# A nanobody against the putative acyl-CoA thioesterase YneP

## The starting design and how it sits

The starting design is a 115-residue nanobody modelled against YneP, a putative acyl-CoA thioesterase from Bacillales. Every structure and binding effect described here is computed rather than measured.

Target sequence: MLTTESKLRVRYSETDQMSIVHHSEYVKWFEVGRTDYIRELDQTYADIEKAGFYLPVINVNVSYKSPAKYDEFIIIKSSIAEYNGVRIKFFYQAVRESDGEVLAEGSSEHCWTTTAMRPVKLSKAWPELHHILLKNMEE

Starting design: QVQLVESGGGLVQAGGSLRLSCAASGFTVSNSDMYWYRQAPGKEREWVAAIWSDGGSTEYADSVKGRFTISRDNAKNTVYLQMNSLKPEDTAVYYCYVDLNSVYWGQGTQVTVSA

Predicted starting complex, target first:
């Protein structure tokens, strides 16, 4: 199973007056992790769109464990949690680099579609990417 | 000539069931990805369910998952939508859809779910 790591530095603009990261920033951080994961598969969202597909977000869940603070380094660990050829679910952990503490966990669920937002089965529509996704989920 | 004809719509009370049929001609349903869509008054047409040609795997919109079942009868060249535990929010015109080089829609069948 492939797990990617994305290193982020907490920016001042992401924190409140107590230098604590606003809960909404984790969704943006998970997006960075997902984008880096897809790049590890030699794809970008632009490449996917040029191939005739979208990967819209259906939902995002975040569980907050401990606060992150200004100027900390955060590692976003990203992996595929579930994939059935039509829907794909990513799992994320936000981890403080300095001590390895898990700060948040989350997931996002997506559906493979045409650019007209019609759901597609990737095993038929884009077999090469389908097999890459299955392989990286199993190992 | 490709043709899709829906039937089985009607008026039903909340909690009830209906089964929609989509009789297809001009192509073989088992060789095609088949879809159900619906359009509620004042809303855009939305996807409901799909059955794929790859041995009949299925997928559902979250709003209907667990309540609706798409299926097909290859001998009758017909696709079905079994709708259980119906809610007023399921009120819509239901359409059968296929993409075969051109997009084909059926005429639609009205489903009305009363409180």

Numbering runs sequentially along each chain and follows no antibody scheme.

The nanobody sits against a positively charged patch of the target. One loop supplies Arg118, Pro119, Val120 and Lys121, and the following helix supplies Lys124. Alongside lie the target's loop residues Asn84 and Val86 and the strand residue Arg87.

In the binder's CDR2, Trp52 rests against target Val86, Val120 and Lys121, while Ser53, Asp54, Ser57 and Glu59 make polar contacts around it. In CDR1, Asp33 pairs with target Lys124, and Tyr35 lies against target Arg118 and hydrogen-bonds to the Pro119 backbone. CDR3 meets the same arginine through Tyr97 and Asp99. From the framework, Trp47 touches target Pro119, while Asp62 and the Tyr60 backbone engage target Arg87, with the binder's like-charged Lys65 close by.

Each step mutates the incumbent, meaning the best design so far, and is judged against it.

## The CDRs around target Arg118 to Lys124

Step 1. Consider p.Asp33Glu + p.Tyr97Asp. Relative to the incumbent, predicted affinity is about the same. In CDR1, the longer Glu33 keeps the aspartate's packing and salt bridge with target Lys124. In CDR3, Asp97 trades the tyrosine's hydrogen bond and packing with target Arg118 for a salt bridge, and binder Tyr37 and Val103 pick up contacts with that arginine. Gains and losses may cancel, and neither mutation is kept.

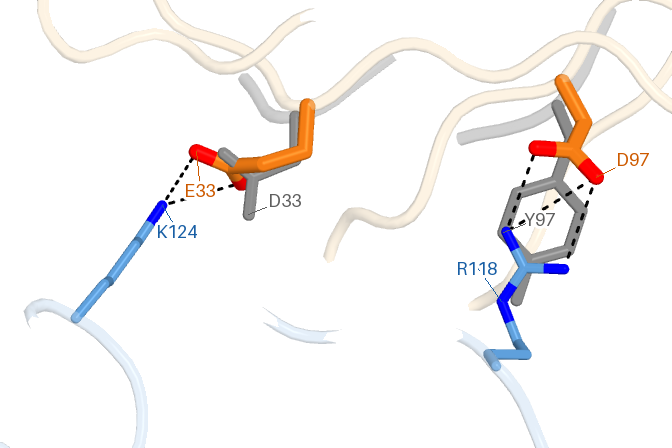
Close-up of p.Asp33Glu + p.Tyr97Asp, with old side chains in gray, new ones in orange and target Arg118 and Lys124 in blue. The close-ups each come from a single predicted structure, whose polar contacts are dashed; the text counts only contacts that most of the models share.

Step 2. When you put p.Trp52Val + p.Asp54Tyr into the binder, predicted affinity falls sharply. Before the change, Trp52 covers target Val86, Val120 and Lys121, and Asp54 forms a salt bridge with that lysine. The variant cannot be placed reliably, so its contacts are unknown. Shrinking the large ring and removing the charge could each be costly.

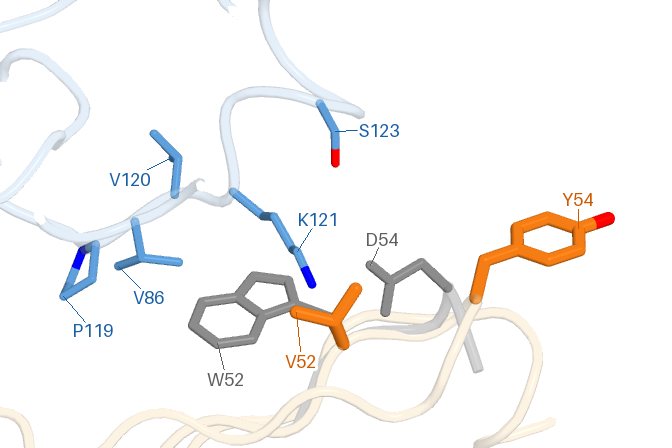
The p.Trp52Val + p.Asp54Tyr variant laid onto the earlier pose, beside target Val86, Pro119, Val120, Lys121 and Ser123.

Step 3. It seems from the modelling that the p.Ser32Arg + p.Val103Phe variant binds far less strongly than the incumbent. Neither Ser32 in CDR1 nor Val103 in CDR3 touches the target consistently, and the variant has no dependable placement, so contacts do not explain the drop. An added positive charge may be unwelcome near this basic patch, but the two mutations are not separated.

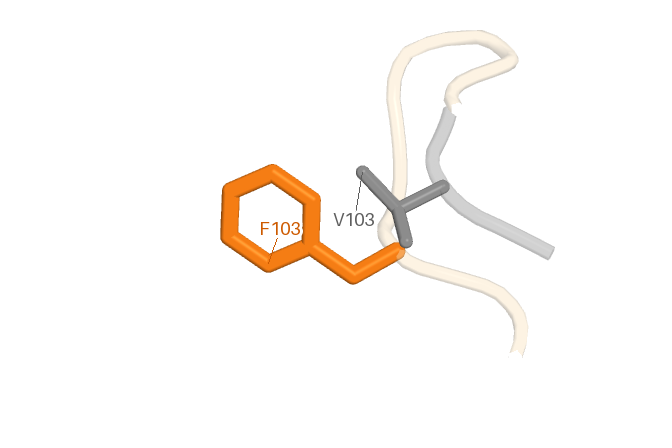
Close-up of p.Val103Phe, with no target residue near enough to draw.

Step 4. The mutation examined here is p.Met34Ser, and predicted binding worsens greatly. Met34 in CDR1 has no regular target contact, yet the serine variant finds no convincing bound position. This side chain usually points into a nanobody's core, so a small polar replacement might undermine the loop that presents Asp33 and Tyr35.

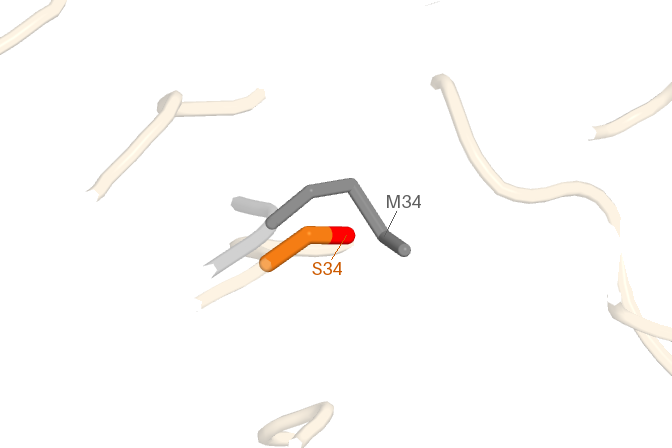
Close-up of p.Met34Ser, with no target residue within drawing range.

Step 5. The p.Ser53Thr + p.Asp99Glu variant, set against the incumbent, is predicted to be a much weaker binder. Ser53 in CDR2 hydrogen-bonds to target Lys124, and Asp99 in CDR3 lies against target Arg118 in a salt bridge. Both replacements keep the functional group, but the variant's position becomes uncertain. At least one site may be sensitive to a single extra carbon.

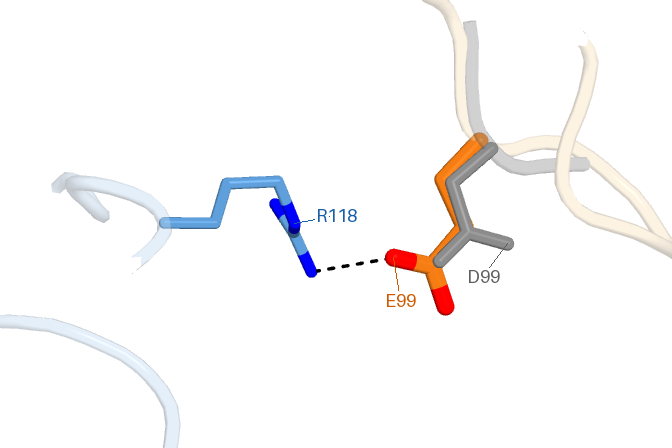
Close-up of p.Asp99Glu beside target Arg118.

## CDR2 and its neighbours around target Val86, Val120 and Lys121

Step 6. Today's entry is p.Trp52Met. Predicted call: greatly reduces binding. The tryptophan spans target Val86, Val120 and Lys121, whereas methionine gives no trustworthy complex. This single mutation isolates the position and suggests that hydrophobicity alone is insufficient. A thin, flexible chain probably cannot replace the broad, rigid indole.

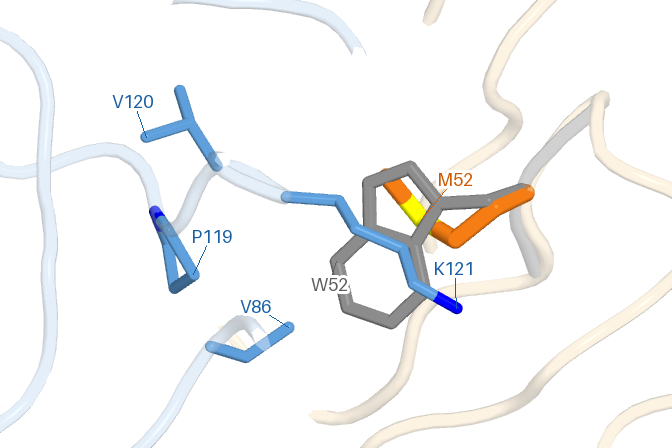
The p.Trp52Met variant overlaid on the earlier pose, with target Val86, Pro119, Val120 and Lys121.

Step 7. Consider p.Asp33Tyr + p.Ser57Thr. Relative to the incumbent, computed affinity is much lower. Binder Asp33 has a salt bridge to target Lys124 and binder Ser57 a hydrogen bond to target Lys121, while the new side chains cannot be located with confidence. Losing the acid is a plausible cause, consistent with glutamate being tolerated in step 1, although the branched threonine may contribute.

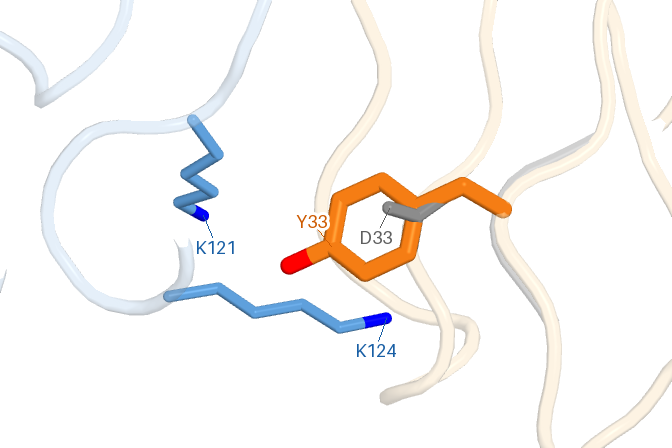
Close-up of p.Asp33Tyr laid onto the earlier pose, with target Lys121 and Lys124.

Step 8. When you put p.Trp52Leu + p.Tyr97Leu into the binder, expected affinity falls steeply. Two aromatic rings go, one from the surface around target Val86 and Val120 and one from target Arg118, and no clear binding arrangement emerges. Given step 6, losing the tryptophan could be enough to account for this.

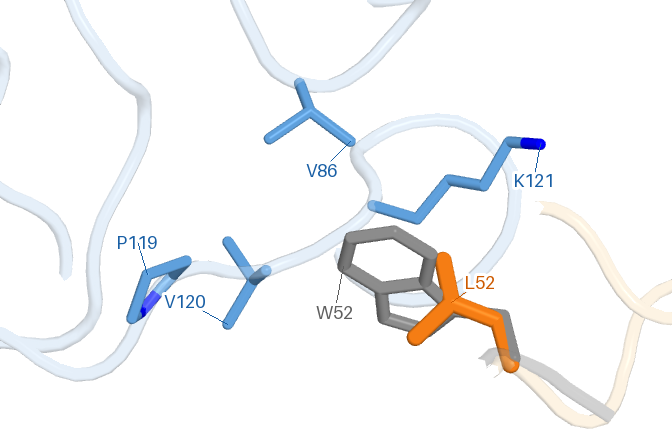
Close-up of p.Trp52Leu overlaid on the earlier pose, with target Val86, Pro119, Val120 and Lys121.

Step 9. It seems that p.Ser53Arg + p.Ser57Glu, as modelled, binds far more weakly than the incumbent. The two CDR2 serines hydrogen-bond to target Lys124 and Lys121 respectively, and the variant's contacts are unresolved. Arg53 would put a bulky positive group beside a lysine, which looks unfavorable. Glu57 suits the local charge, but its own effect is unknown.

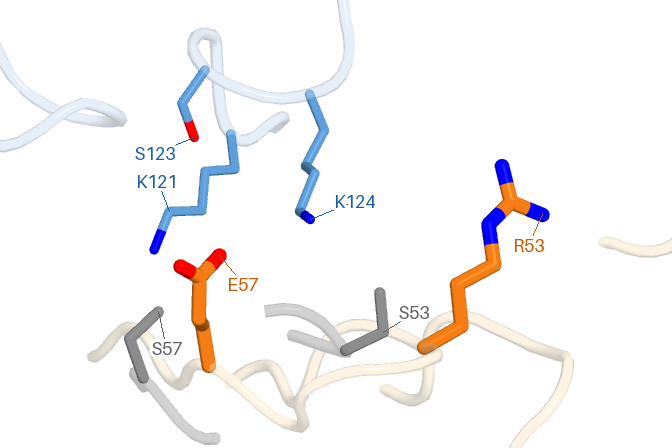
Close-up of p.Ser53Arg + p.Ser57Glu with target Lys121, Ser123 and Lys124.

Step 10. The pair examined here is p.Trp52Gln + p.Tyr97Gln, and predicted binding worsens severely. Amides replace the rings that lie against the target's valines and Arg118, leaving no reliable docking geometry. Glutamine is smaller and more polar than tryptophan, so it probably covers the valines poorly. Any cost at binder position 97 is again masked.

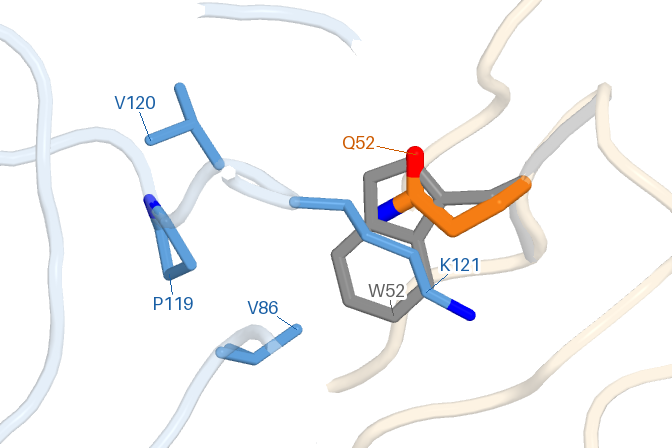
Close-up of p.Trp52Gln laid onto the earlier pose, with target Val86, Pro119, Val120 and Lys121.

## CDR3 at target Arg118

Step 11. The p.Asp99Leu variant, set against the incumbent, is computed to be a far weaker binder. Leucine roughly resembles aspartate in shape but cannot form its salt bridge with target Arg118, and the variant has no well-defined position. The charge therefore appears to matter beyond simple packing.

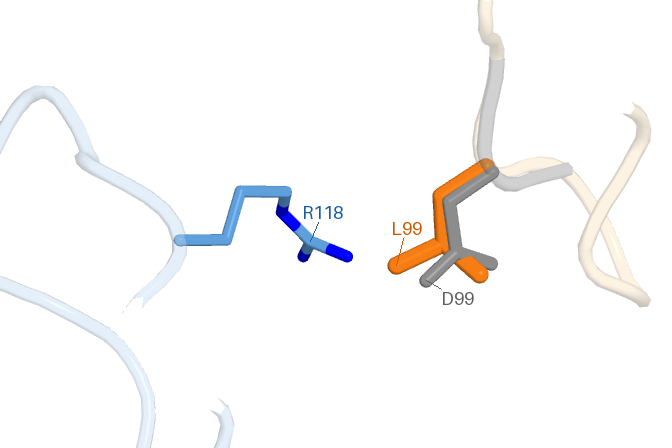
The p.Asp99Leu variant overlaid on the earlier pose, beside target Arg118.

Step 12. Today's entry is p.Asp99Thr. Predicted call: strongly reduces binding. Threonine offers a hydroxyl in place of the carboxylate that pairs with target Arg118, and again no credible complex forms. Polarity alone seems a poor substitute for the charge. The starting design is still the incumbent.

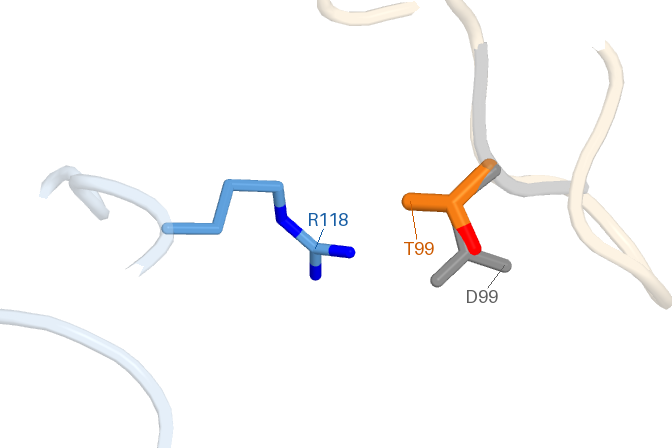
The p.Asp99Thr variant laid onto the earlier pose, beside target Arg118.

## The loops around target Lys121 and Asn84

Step 13. Consider p.Asn31Asp + p.Gly55Asp. Relative to the incumbent, predicted affinity is raised. Gly55 in CDR2 has no consistent contact, whereas Asp55 forms a salt bridge with target Lys121, joining binder Asp54. Position 31 in CDR1 has no regular partner before or after. Elsewhere, binder Trp52 reaches target Pro119, and packing against target Lys124 passes from binder Asp33 to Asp54.

The new salt bridge is the most visible explanation, although Asp31 could help through longer-range attraction. Both mutations enter the incumbent.

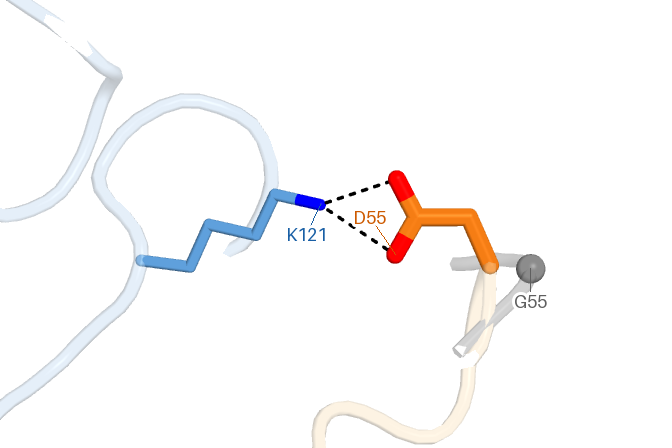
Close-up of p.Gly55Asp beside target Lys121.

Step 14. When you put p.Ser57Gln + p.Tyr97Phe into the binder, predicted affinity rises. Gln57 in CDR2 keeps the serine's hydrogen bond to target Lys121 and adds one to the backbone of target Asn84. Phe97 in CDR3 still lies against target Arg118 but gives up the tyrosine's hydrogen bond. Binder Asp99 gains packing against that arginine, while binder Tyr35 loses a hydrogen bond to it, and binder Glu59 loses its packing against target Arg87.

Glutamine's reach may let it link two target loops, and the hydroxyl at binder position 97 appears dispensable here. The credit cannot be divided, and both mutations are carried forward.

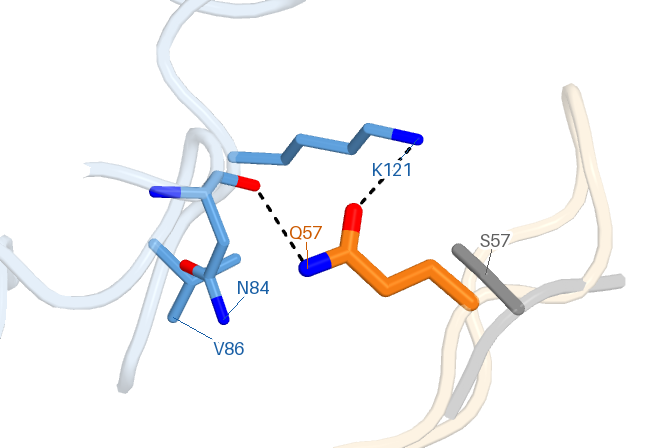
Close-up of p.Ser57Gln with target Asn84, Val86 and Lys121.

Step 15. It seems from the prediction that p.Trp52Tyr + p.Glu59Val binds much less strongly than the incumbent. Binder Trp52 now covers target Val86 and Pro119 through Lys121. Glu59, also in CDR2, hydrogen-bonds to target Asn84, touches Val86 and pairs with Arg87. The variant cannot be confidently positioned. The smaller ring, the lost acid or both could be responsible, and the pair is dropped.

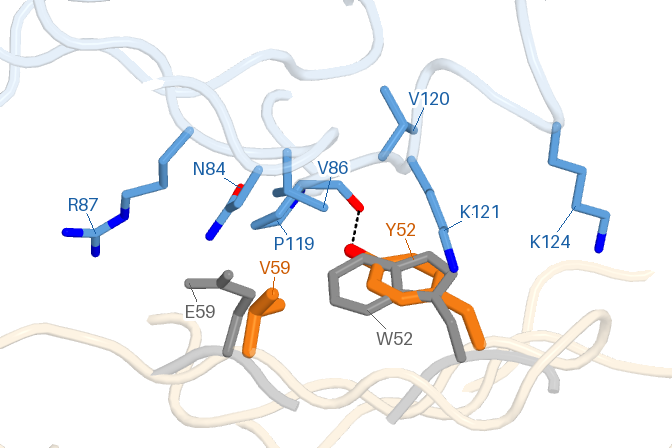
Close-up of p.Trp52Tyr + p.Glu59Val with target Asn84, Val86, Arg87, Pro119, Val120, Lys121 and Lys124.

## The edge of CDR3

Step 16. The mutation examined here is p.Val103Asp, and predicted binding improves. Binder Val103 has no persistent target contact, and Asp103 only grazes target Arg118, so direct contacts explain little. General attraction to the basic patch is a reasonable inference, and one that would not apply to the phenylalanine in step 3. The mutation is kept.

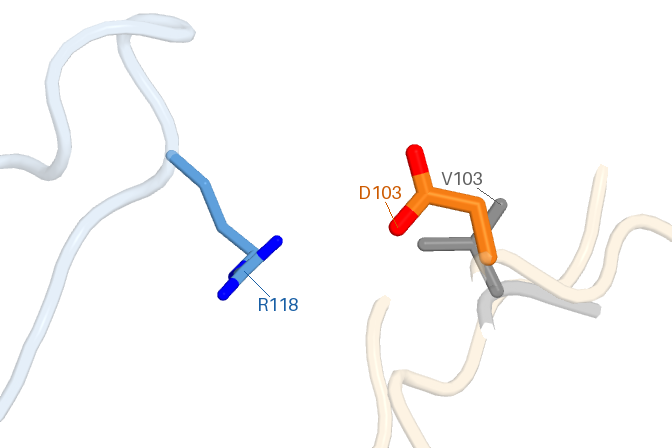
Close-up of p.Val103Asp beside target Arg118.

## The whole interface

The best design overall carries p.Asn31Asp + p.Gly55Asp + p.Ser57Gln + p.Tyr97Phe + p.Val103Asp. It is predicted to bind far better than the starting design, and its interface is modelled with confidence.

Final design: QVQLVESGGGLVQAGGSLRLSCAASGFTVSDSDMYWYRQAPGKEREWVAAIWSDDGQTEYADSVKGRFTISRDNAKNTVYLQMNSLKPEDTAVYYCFVDLNSDYWGQGTQVTVSA

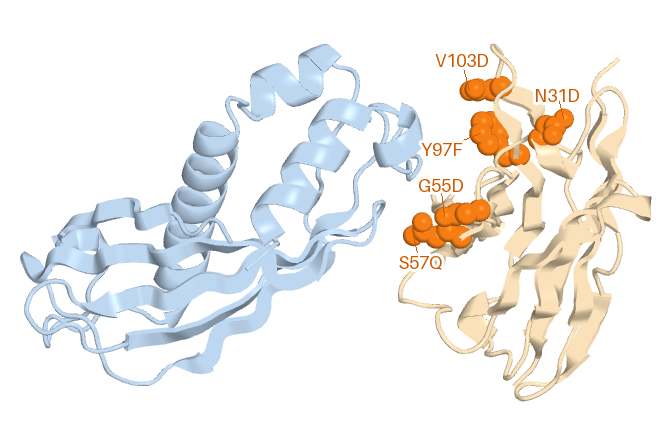
The final complex, with the target in pale blue, the binder in pale orange and side chains that differ from the start as orange spheres.

The predictions favor a large aromatic centre surrounded by acids and hydrogen-bonding groups. Tryptophan at binder position 52 covers target Val86 and Pro119 through Lys121. Every variant lacking it fares far worse, although only methionine is tested alone. Binder Tyr35 and Trp47 add contact with target Pro119 but are never varied.

Around that centre, the favored design meets each target charge with an acid: binder Asp33 for Lys124, Asp54 and Asp55 for Lys121, Glu59 and Asp62 for Arg87, and Asp99 for Arg118. Single mutations most directly support Asp99 and the peripheral Asp103. The design also uses a small serine at 53, a longer neutral glutamine at 57 and a phenyl ring at 97, though the evidence for these comes from paired mutations.

The predictions argue against shrinking binder Trp52, neutralizing Asp99 or putting a small polar residue in place of the probably buried Met34. More tentatively, they discourage removing the other interface acids or adding arginine near this already positive surface.